The target was a DUF86 domain-containing protein from Inhella, whose sequence here may be only one domain of the protein.

Target sequence: MKGTPHSVDEVLRHMLEAADEIIAFVQGMDAKAFEADRKTRNAAVRSLEVIGEAARNLQRHHPEFVELHPNLPLRAAAGMRNALIHGYFEVDWPQVWTTVVRDIPALRRQVQALLVSRA
Starting binder sequence: SPEAIAEIKRQQTQTVLGMAEDAMNQMIKNIDHVNDETLQSLKDIREHIKEAMKHANMEDDKRGKELLVKVDKLIDEVKARLKAKKAAQ

Here is the predicted structure of the unmutated complex.
Amino acid sequence: MKGTPHSVDEVLRHMLEAADEIIAFVQGMDAKAFEADRKTRNAAVRSLEVIGEAARNLQRHHPEFVELHPNLPLRAAAGMRNALIHGYFEVDWPQVWTTVVRDIPALRRQVQALLVSRA
Amino acid sequence: SPEAIAEIKRQQTQTVLGMAEDAMNQMIKNIDHVNDETLQSLKDIREHIKEAMKHANMEDDKRGKELLVKVDKLIDEVKARLKAKKAAQ
């Protein structure tokens, strides 16, 4: 089967979907509820890893796009994935909560705006 | 307007700084488990912070400058730990 996988827009949509999943997972929670809910917190980590892998994909396959958007936090998101996959045994759950409630909504807004401007 | 565009760049750069710091805090939590990929990721994060701050005209931003100091210190710590791990093998 032949195709053109990994277009910028396809990767951005994948990233947007993962961000939306995280926002839905934690809706109505506070930090304490999140840290106590092993199912939800593990699902959030998996979706953060998806976002970070999407960011790595853009860096690897679309370096010119990455250079044009230095304020899109791609390298930071990829760093989060690296930290989570190599340090899984001691996850800083308060920090994951901060990422999920502060940074992911901000990232989602940037990605959505980019998809709209590119349409 | 130019002022609105500049504010958007600043807000986006604050997100870069925040996410970079989040990733670094996770790495600190797991400092005993760092590897060569961790070191490369930190170097990438350092350059990302510099590029975002420059693009948003925030090179004098206190939070960003403090984060650059922190990332440099963490890079040094990771290097030392990787060297110690190789010596123990």
């Amino acid at each position: 089967m032949k195709g053109t996988p990994h277009s910028v827009d396809e990767v951005l949509r994948h990233m947007l979907e993962a961000a939306d999943e995280i926002i839905a997972f934690v809706q109505g929670m506070d930090a304490k509820a999140f840290e106590a809910d092993r199912k939800t917190r593990n699902a959030a980590v998996r979706s953060l890893e998806v976002i970070g892998e999407a960011a790595r994909n853009l860096q690897r396959h679309h370096p010119e796009f990455v250079e044009l958007h230095p304020n899109l936090p791609l390298r930071a998101a990829a760093g989060m994935r690296n930290a989570l996959i190599h340090g899984y045994f001691e996850v800083d759950w308060p920090q994951v909560w901060t990422t999920v409630v502060r940074d992911i909504p901000a990232l989602r807004r940037q990605v959505q705006a980019l998809l709209v401007s590119r349409a | 307007s130019p002022e609105a565009i500049a504010e958007i760049k600043r807000q986006q750069t604050q997100t870069v700084l925040g996410m970079a710091e989040d990733a670094m805090n996770q790495m600190i939590k797991n400092i005993d488990h760092v590897n060569d990929e961790t070191l490369q990721s930190l170097k990438d994060i350092r350059e990302h912070i510099k590029e975002a701050m420059k693009h948003a005209n925030m090179e004098d931003d206190k939070r960003g400058k403090e984060l650059l100091v922190k990332v440099d210190k963490l890079i040094d710590e990771v290097k030392a730990r990787l060297k110690a791990k190789k010596a123990a093998q």

Every structure and every outcome described here was computed by a prediction model, and none has been tested at the bench.

The first variant carried Q26->R and I45->F. Our model suggested that this pair strongly hindered recognition of the target compared with the starting design, which stayed the running best. Binder Q26, in helix 1, had lain against target M80, A83 and D92, with its side chain hydrogen-bonded to the backbone of D92. Binder I45, in helix 2, had only light contact with target R75, A76 and G79. The variant's complex was not predicted reliably, so its new contacts cannot be read. Arginine's extra length and charge may have suited the ground beside M80 and A83 poorly, but the two changes were not separated.

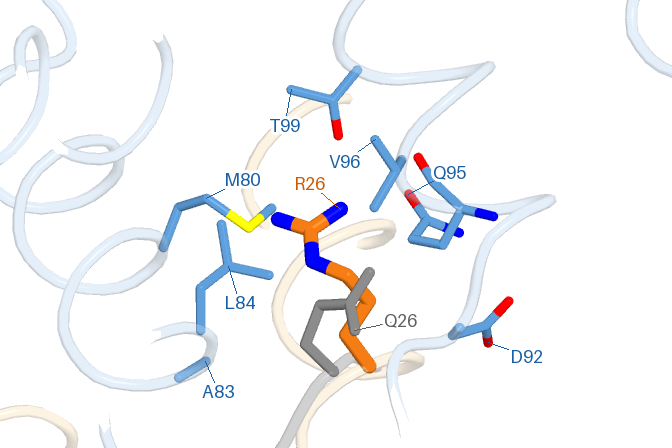
Close-up of Q26->R, laid onto the earlier design's pose, near target M80, A83 and D92, with the old side chain gray, the new one orange and target residues blue. Here and below, any dashes link polar atoms that lie close in one sampled model; the discussion ignores those that don't recur across predictions.

The next variant combined M19->F and N30->S, both in helix 1. With them in place, the binder was predicted to underperform the running best by a wide margin, and neither was kept. F19 held the contacts M19 had made with target P73, A77 and D103 and added A76, T99 and L107. S30 kept G87 but lost E90, including a side-chain hydrogen bond to that residue's backbone. Binder E37 gained salt bridges with target R56 and R81, while H55 lost P70. Serine may simply have been too small at position 30, though the contacts as a whole do not account for so large a drop.

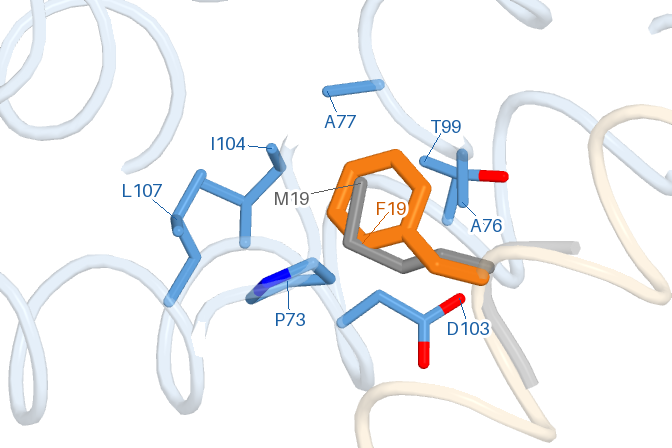
Close-up of M19->F beside target P73, A76, A77, T99, D103 and L107.

K9->R and A20->D, also in helix 1, were tried together. Probably, they left the binder binding the target much less tightly, and the running best was unchanged. K9 had touched target N71 lightly, and A20 had done the same with A76. Neither new side chain could be placed with confidence. K9->R preserved the positive charge, whereas A20->D put a negative charge near a nonpolar alanine, which may have been the costlier step; the pair leaves this unproven.

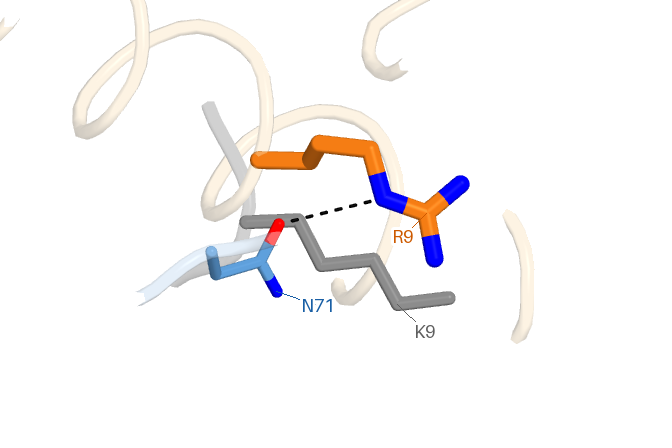
Close-up of K9->R near target N71.

Q12->T in helix 1 was paired with T38->S in helix 2. Our model suggested that this variant strongly hindered recognition of the target, so both changes were dropped. T12 still met target N71 and Q110, and S38 kept its light contact with N82. Elsewhere, T15 gained a hydrogen bond to Q110, N25 one to Q95, and H48 a contact with L74. In exchange, the backbone of G18 lost its hydrogen bond to R102, and M27 lost G79 and A83. Threonine is shorter than glutamine, but the contacts do not clearly explain the size of the loss.

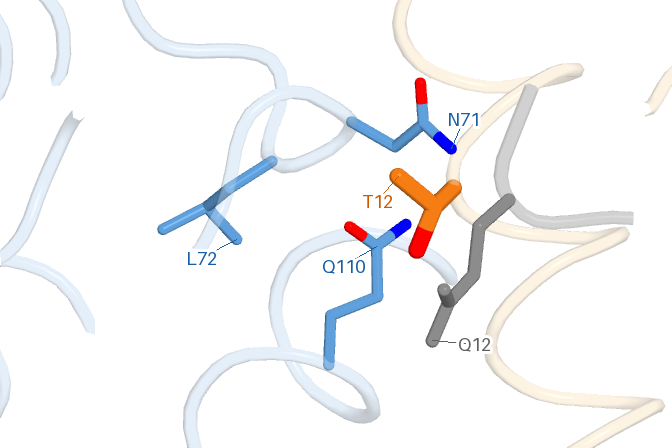
Close-up of Q12->T near target N71, L72 and Q110.

H48->E and H55->Y both fell in helix 2. With them in place, the binder was predicted to outperform the running best, and both were carried forward. H48 had touched target P73 and R75, and its side chain had hydrogen-bonded to the backbone of P70, L72 and A76. E48 kept the two contacts and bonded instead to the backbone of L74, R75 and A76. Y55 stayed against N71 but gave up P70 and a hydrogen bond to N71. M19 gained L107, D22 and N25 each gained a hydrogen bond to Q95, and E51 lost its salt bridge with R75. Glutamate's negative charge probably suited the positive R75, although the variant does not isolate that change.

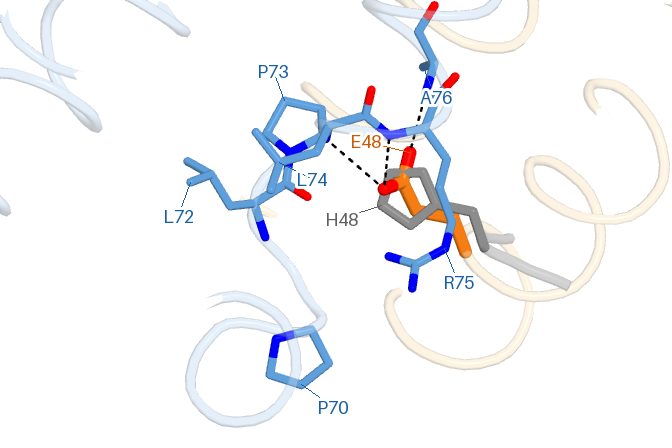
Close-up of H48->E near target P73, L74, R75 and A76.

V16->D in helix 1 and S41->R in helix 2 came next. Probably, they left the binder binding the target much less tightly, and the running best stood. V16 had rested against target N71 and P73, and S41 had lightly touched R75 and G79. The new complex was too uncertain to show where either side chain went. Replacing a nonpolar valine with a charged aspartate beside P73 may have been part of the cost.

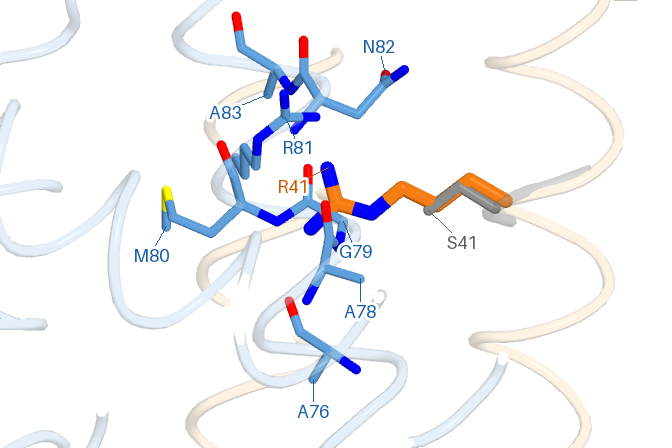
Close-up of S41->R, laid onto the earlier design's pose, near target G79, N82 and A83.

A23->G in helix 1 was joined by D44->Y in helix 2. Our model suggested that this variant strongly hindered recognition of the target, and neither change was retained. A23 had sat against target G79 and M80; G23 only grazed M80 and A83. Y44 remained against R75, as D44 had been, but without the negative charge. K29 gained a salt bridge with E90, and Q26 lost M80. Glycine has no side chain to fill the space at position 23, a plausible but unisolated reason for the loss.

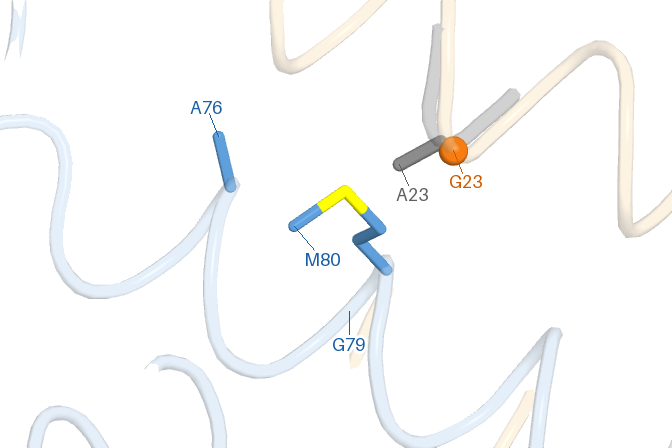
Close-up of A23->G near target A76, G79 and M80.

D22->S in helix 1 and E37->Y in helix 2 formed the following variant. With them in place, the binder was predicted to match the running best, which was left as it was. D22 had hydrogen-bonded to target Q95 and T99 and formed a salt bridge with R102, while sitting close to the like-charged D103. S22 kept both hydrogen bonds but lost the salt bridge. Y37 lightly touched N82, where E37 had also brushed R56 and H86. Losing the attraction to R102 may have been balanced by relief from the repulsion of D103.

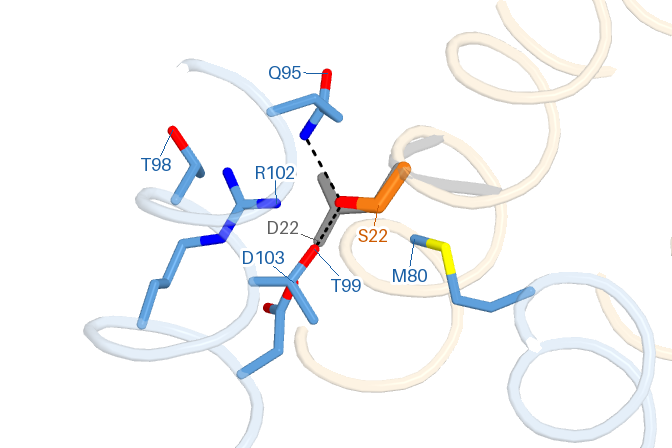
Close-up of D22->S near target Q95, T99, R102 and D103.

N30->V in helix 1 was combined with S41->N in helix 2. Probably, they left the binder binding the target more tightly, and both entered the running best. N30 had met target G87 and E90; V30 met A83 and G87. N41 lay firmly against G79, where S41 had made only light contact with R75 and G79. H33 gained H86, while A23 lost G79. A nonpolar valine probably suited A83, though N41 may have contributed as much.

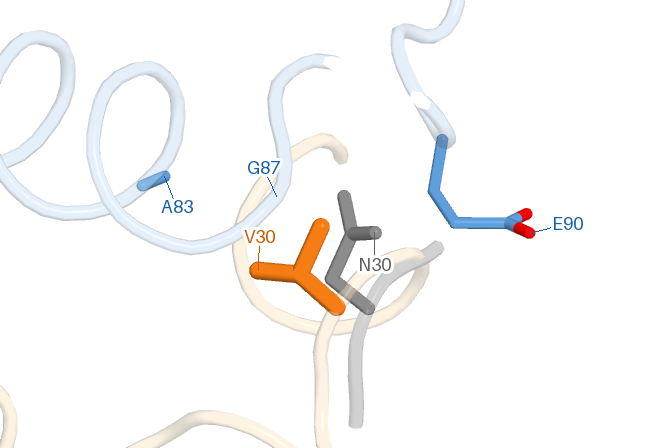
Close-up of N30->V near target A83, G87 and E90.

T15->V in helix 1 and E51->L in helix 2 were then introduced. Our model suggested that they did not affect recognition of the target, and they were not adopted. V15 stayed against target A106, as T15 had. L51 had only light contact with P70 and R75, where E51 had rested on P70. Q12 gained a hydrogen bond to N71, and Y55 gained P70. Valine and threonine are similar in size, which may explain the tolerance at position 15.

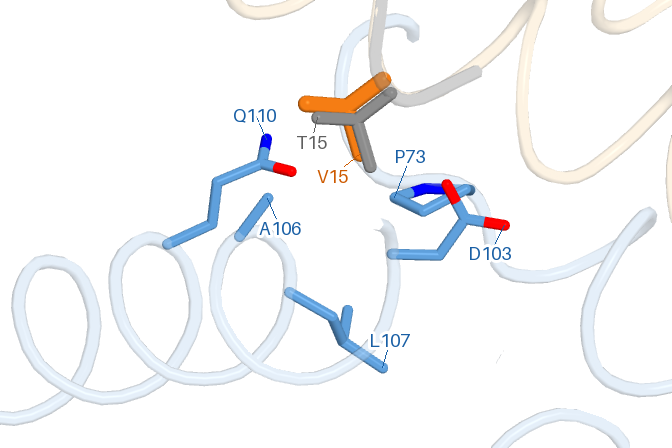
Close-up of T15->V near target A106, L107 and Q110.

G18->L in helix 1 was paired with N41->V in helix 2. With them in place, the binder was predicted to underperform the running best by a wide margin, and both were discarded. G18 had lightly touched target R102 and D103; L18 made no lasting contact. V41 met I85 in place of G79. N25 lost Q95, and Q26 lost its side-chain hydrogen bond to the backbone of E90. Leucine may have been too bulky where glycine had fitted, but V41 could share the blame.

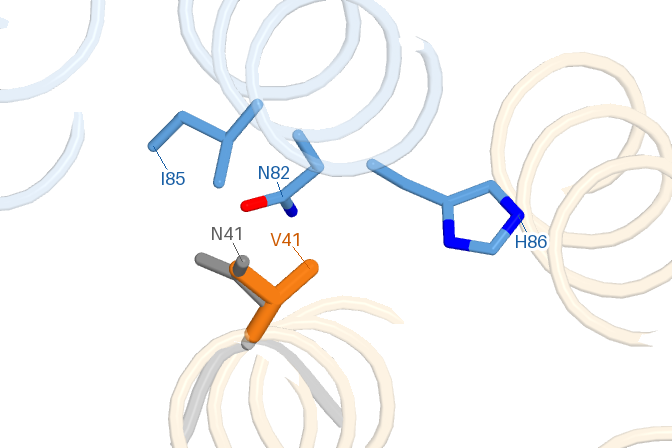
Close-up of N41->V near target N82, I85 and H86, with the old binder laid onto the new pose.

M27->Q in helix 1 was tried with T38->S in helix 2. Probably, they left the binder binding the target just as tightly, and the running best was kept. Q27 touched target A83 where M27 had touched G79, and S38 preserved the hydrogen bond to N82. E37 gained contact and a hydrogen bond with N82, E51 exchanged P70 for a salt bridge with R75, and Q26 lost V91. Serine and threonine both carry a hydroxyl, which fits the retained bond.

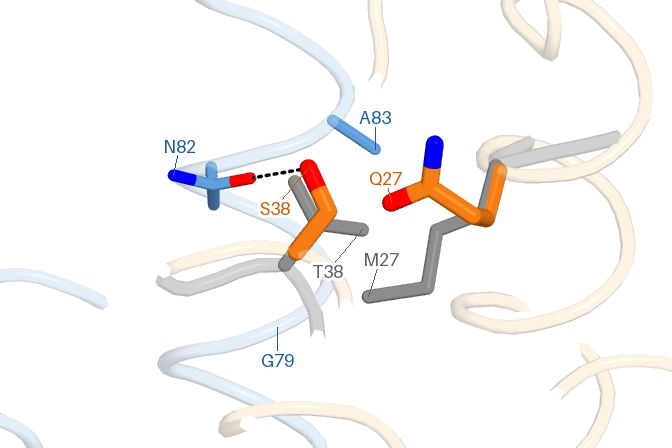
Close-up of M27->Q and T38->S near target G79, N82 and A83.

A20->M in helix 1 and A52->Q in helix 2 made up the next variant. Our model suggested that they strongly hindered recognition of the target, and neither was carried forward. The two alanines had made only light contact, A20 with target A76 and A52 with N71. The variant's arrangement could not be predicted reliably. Both replacements are much larger than alanine, so crowding is a reasonable inference at either position.

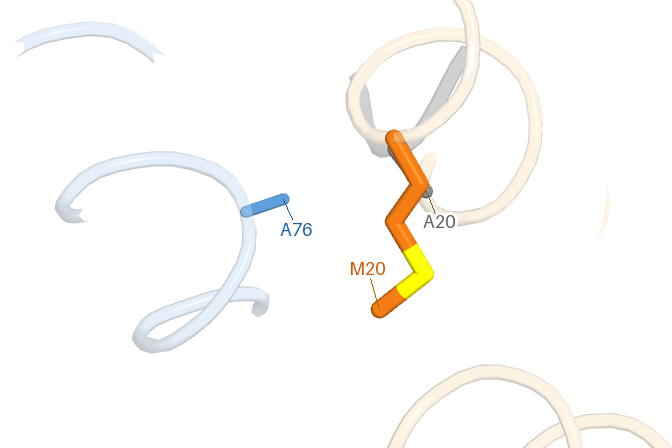
Close-up of A20->M near target A76.

D22->G in helix 1 was combined with H33->V in the loop that follows it. With them in place, the binder was predicted to outperform the running best, and both were carried forward. D22 had contacted target Q95 and T99, hydrogen-bonded to T99 and bridged to R102, again close to D103. G22 only skimmed M80, Q95 and T99. V33 kept F89 but lost H86. Q12 gained a hydrogen bond to N71, V30 exchanged A83 for E90, and E37 gained N82; Q26 lost V91, and E48 lost a salt bridge with R75. Removing the negative charge near D103 may have helped, though H33->V was not tested apart.

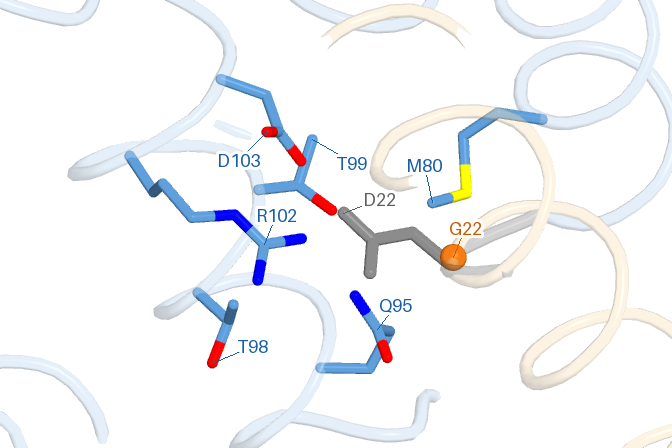
Close-up of D22->G near target M80, Q95, T99, R102 and D103.

V33->I in the same loop was paired with R63->Q in helix 3. Probably, they left the binder binding the target just as tightly, and they were not adopted. I33 kept target F89 and added H86. R63 had sat near the like-charged R102, and Q63 made no lasting contact. Both side chains at position 33 were nonpolar, in keeping with their shared contact with F89.

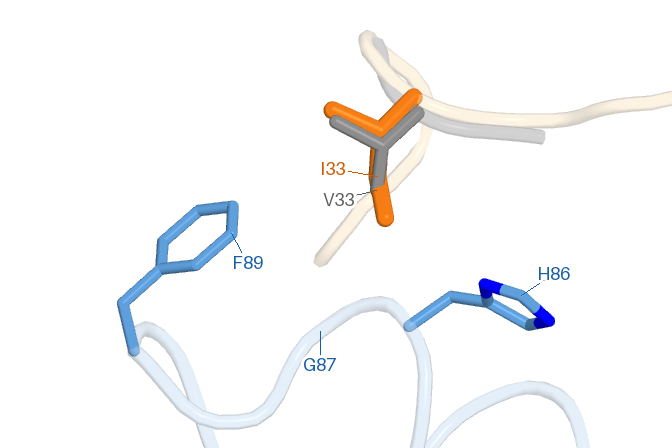
Close-up of V33->I near target H86, G87 and F89.

N41->D and Y55->H, both in helix 2, followed. Our model suggested that they did not affect recognition of the target, and the running best remained in place. D41 kept contact with target G79 and the hydrogen bond to N82, and H55 stayed against P70 and N71. E37 exchanged its salt bridge with R56 for a hydrogen bond to N82, while T38 lost its own bond to N82. Histidine and tyrosine are both aromatic, which may be why position 55 accepted the swap.

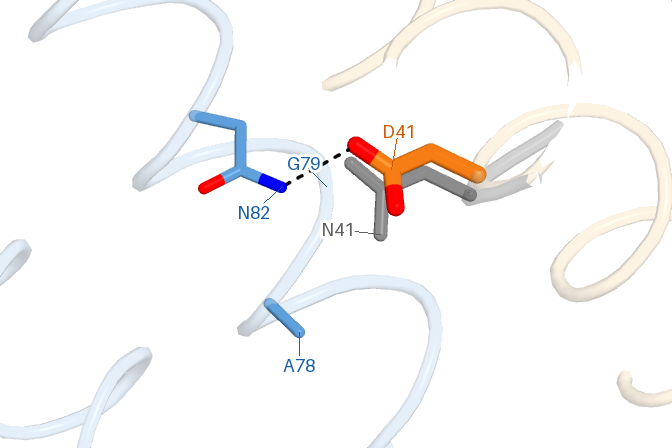
Close-up of N41->D near target A78, G79 and N82.

A23->I in helix 1 was joined by A52->G in helix 2. With them in place, the binder was predicted to underperform the running best by a wide margin, and both were rejected. I23 touched target A76 and G79 as well as the M80 that A23 had met. G52 brushed N71 rather than P70. T15 gained P73 and a hydrogen bond to Q110, and M19 gained A76, but Q12 lost its hydrogen bond to N71, V16 lost N71, and N25 lost Q95. Isoleucine may have been too bulky at position 23, despite its added contacts.

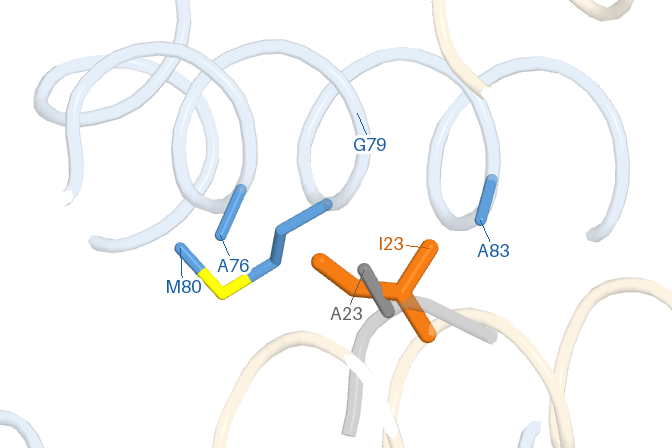
Close-up of A23->I near target A76, G79, M80 and A83.

The overall best was therefore the variant that introduced D22->G and H33->V, which also carried H48->E, H55->Y, N30->V and S41->N. It was predicted to be far better than the starting design.

Final binder sequence: SPEAIAEIKRQQTQTVLGMAEGAMNQMIKVIDVVNDETLQNLKDIREEIKEAMKYANMEDDKRGKELLVKVDKLIDEVKARLKAKKAAQ

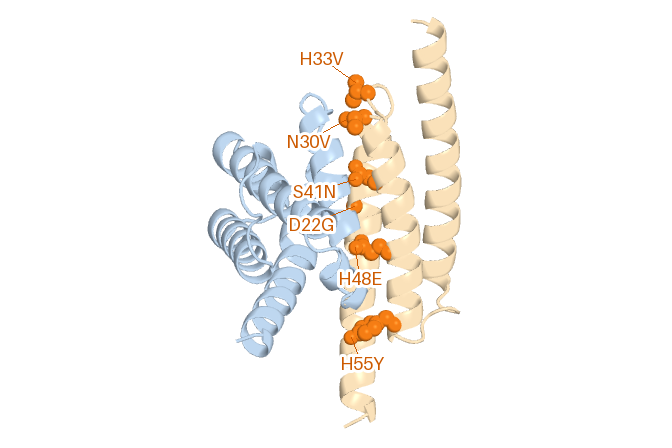
The whole final complex, with the target pale blue, the binder pale orange and the side chains that differ from the start shown as orange spheres.

Taken together, the predictions favor a binder whose helices 1 and 2 carry most of the interface. In helix 1, they favor nonpolar side chains at V16 and M19 against target P73, small alanines at A20 and A23 near A76 and M80, and a polar Q26 that can reach the backbone of E90 and D92. In helix 2, they favor a negative E48 beside R75 and a polar residue at position 41, where asparagine and aspartate both held G79 and N82. Nonpolar residues also appeared in both improved and equal variants at positions 30 and 33, near G87, E90 and F89. Positions 15, 27, 38 and 55 seemed more forgiving of similar replacements, and position 22 did not need its negative charge near D103. The changes best avoided are bulk or charge at A20, either loss or growth of the side chain at A23, bulk at G18, and charge at V16. A52 also looked sensitive. Because every variant paired two changes, these remain computed tendencies rather than proven effects of single residues.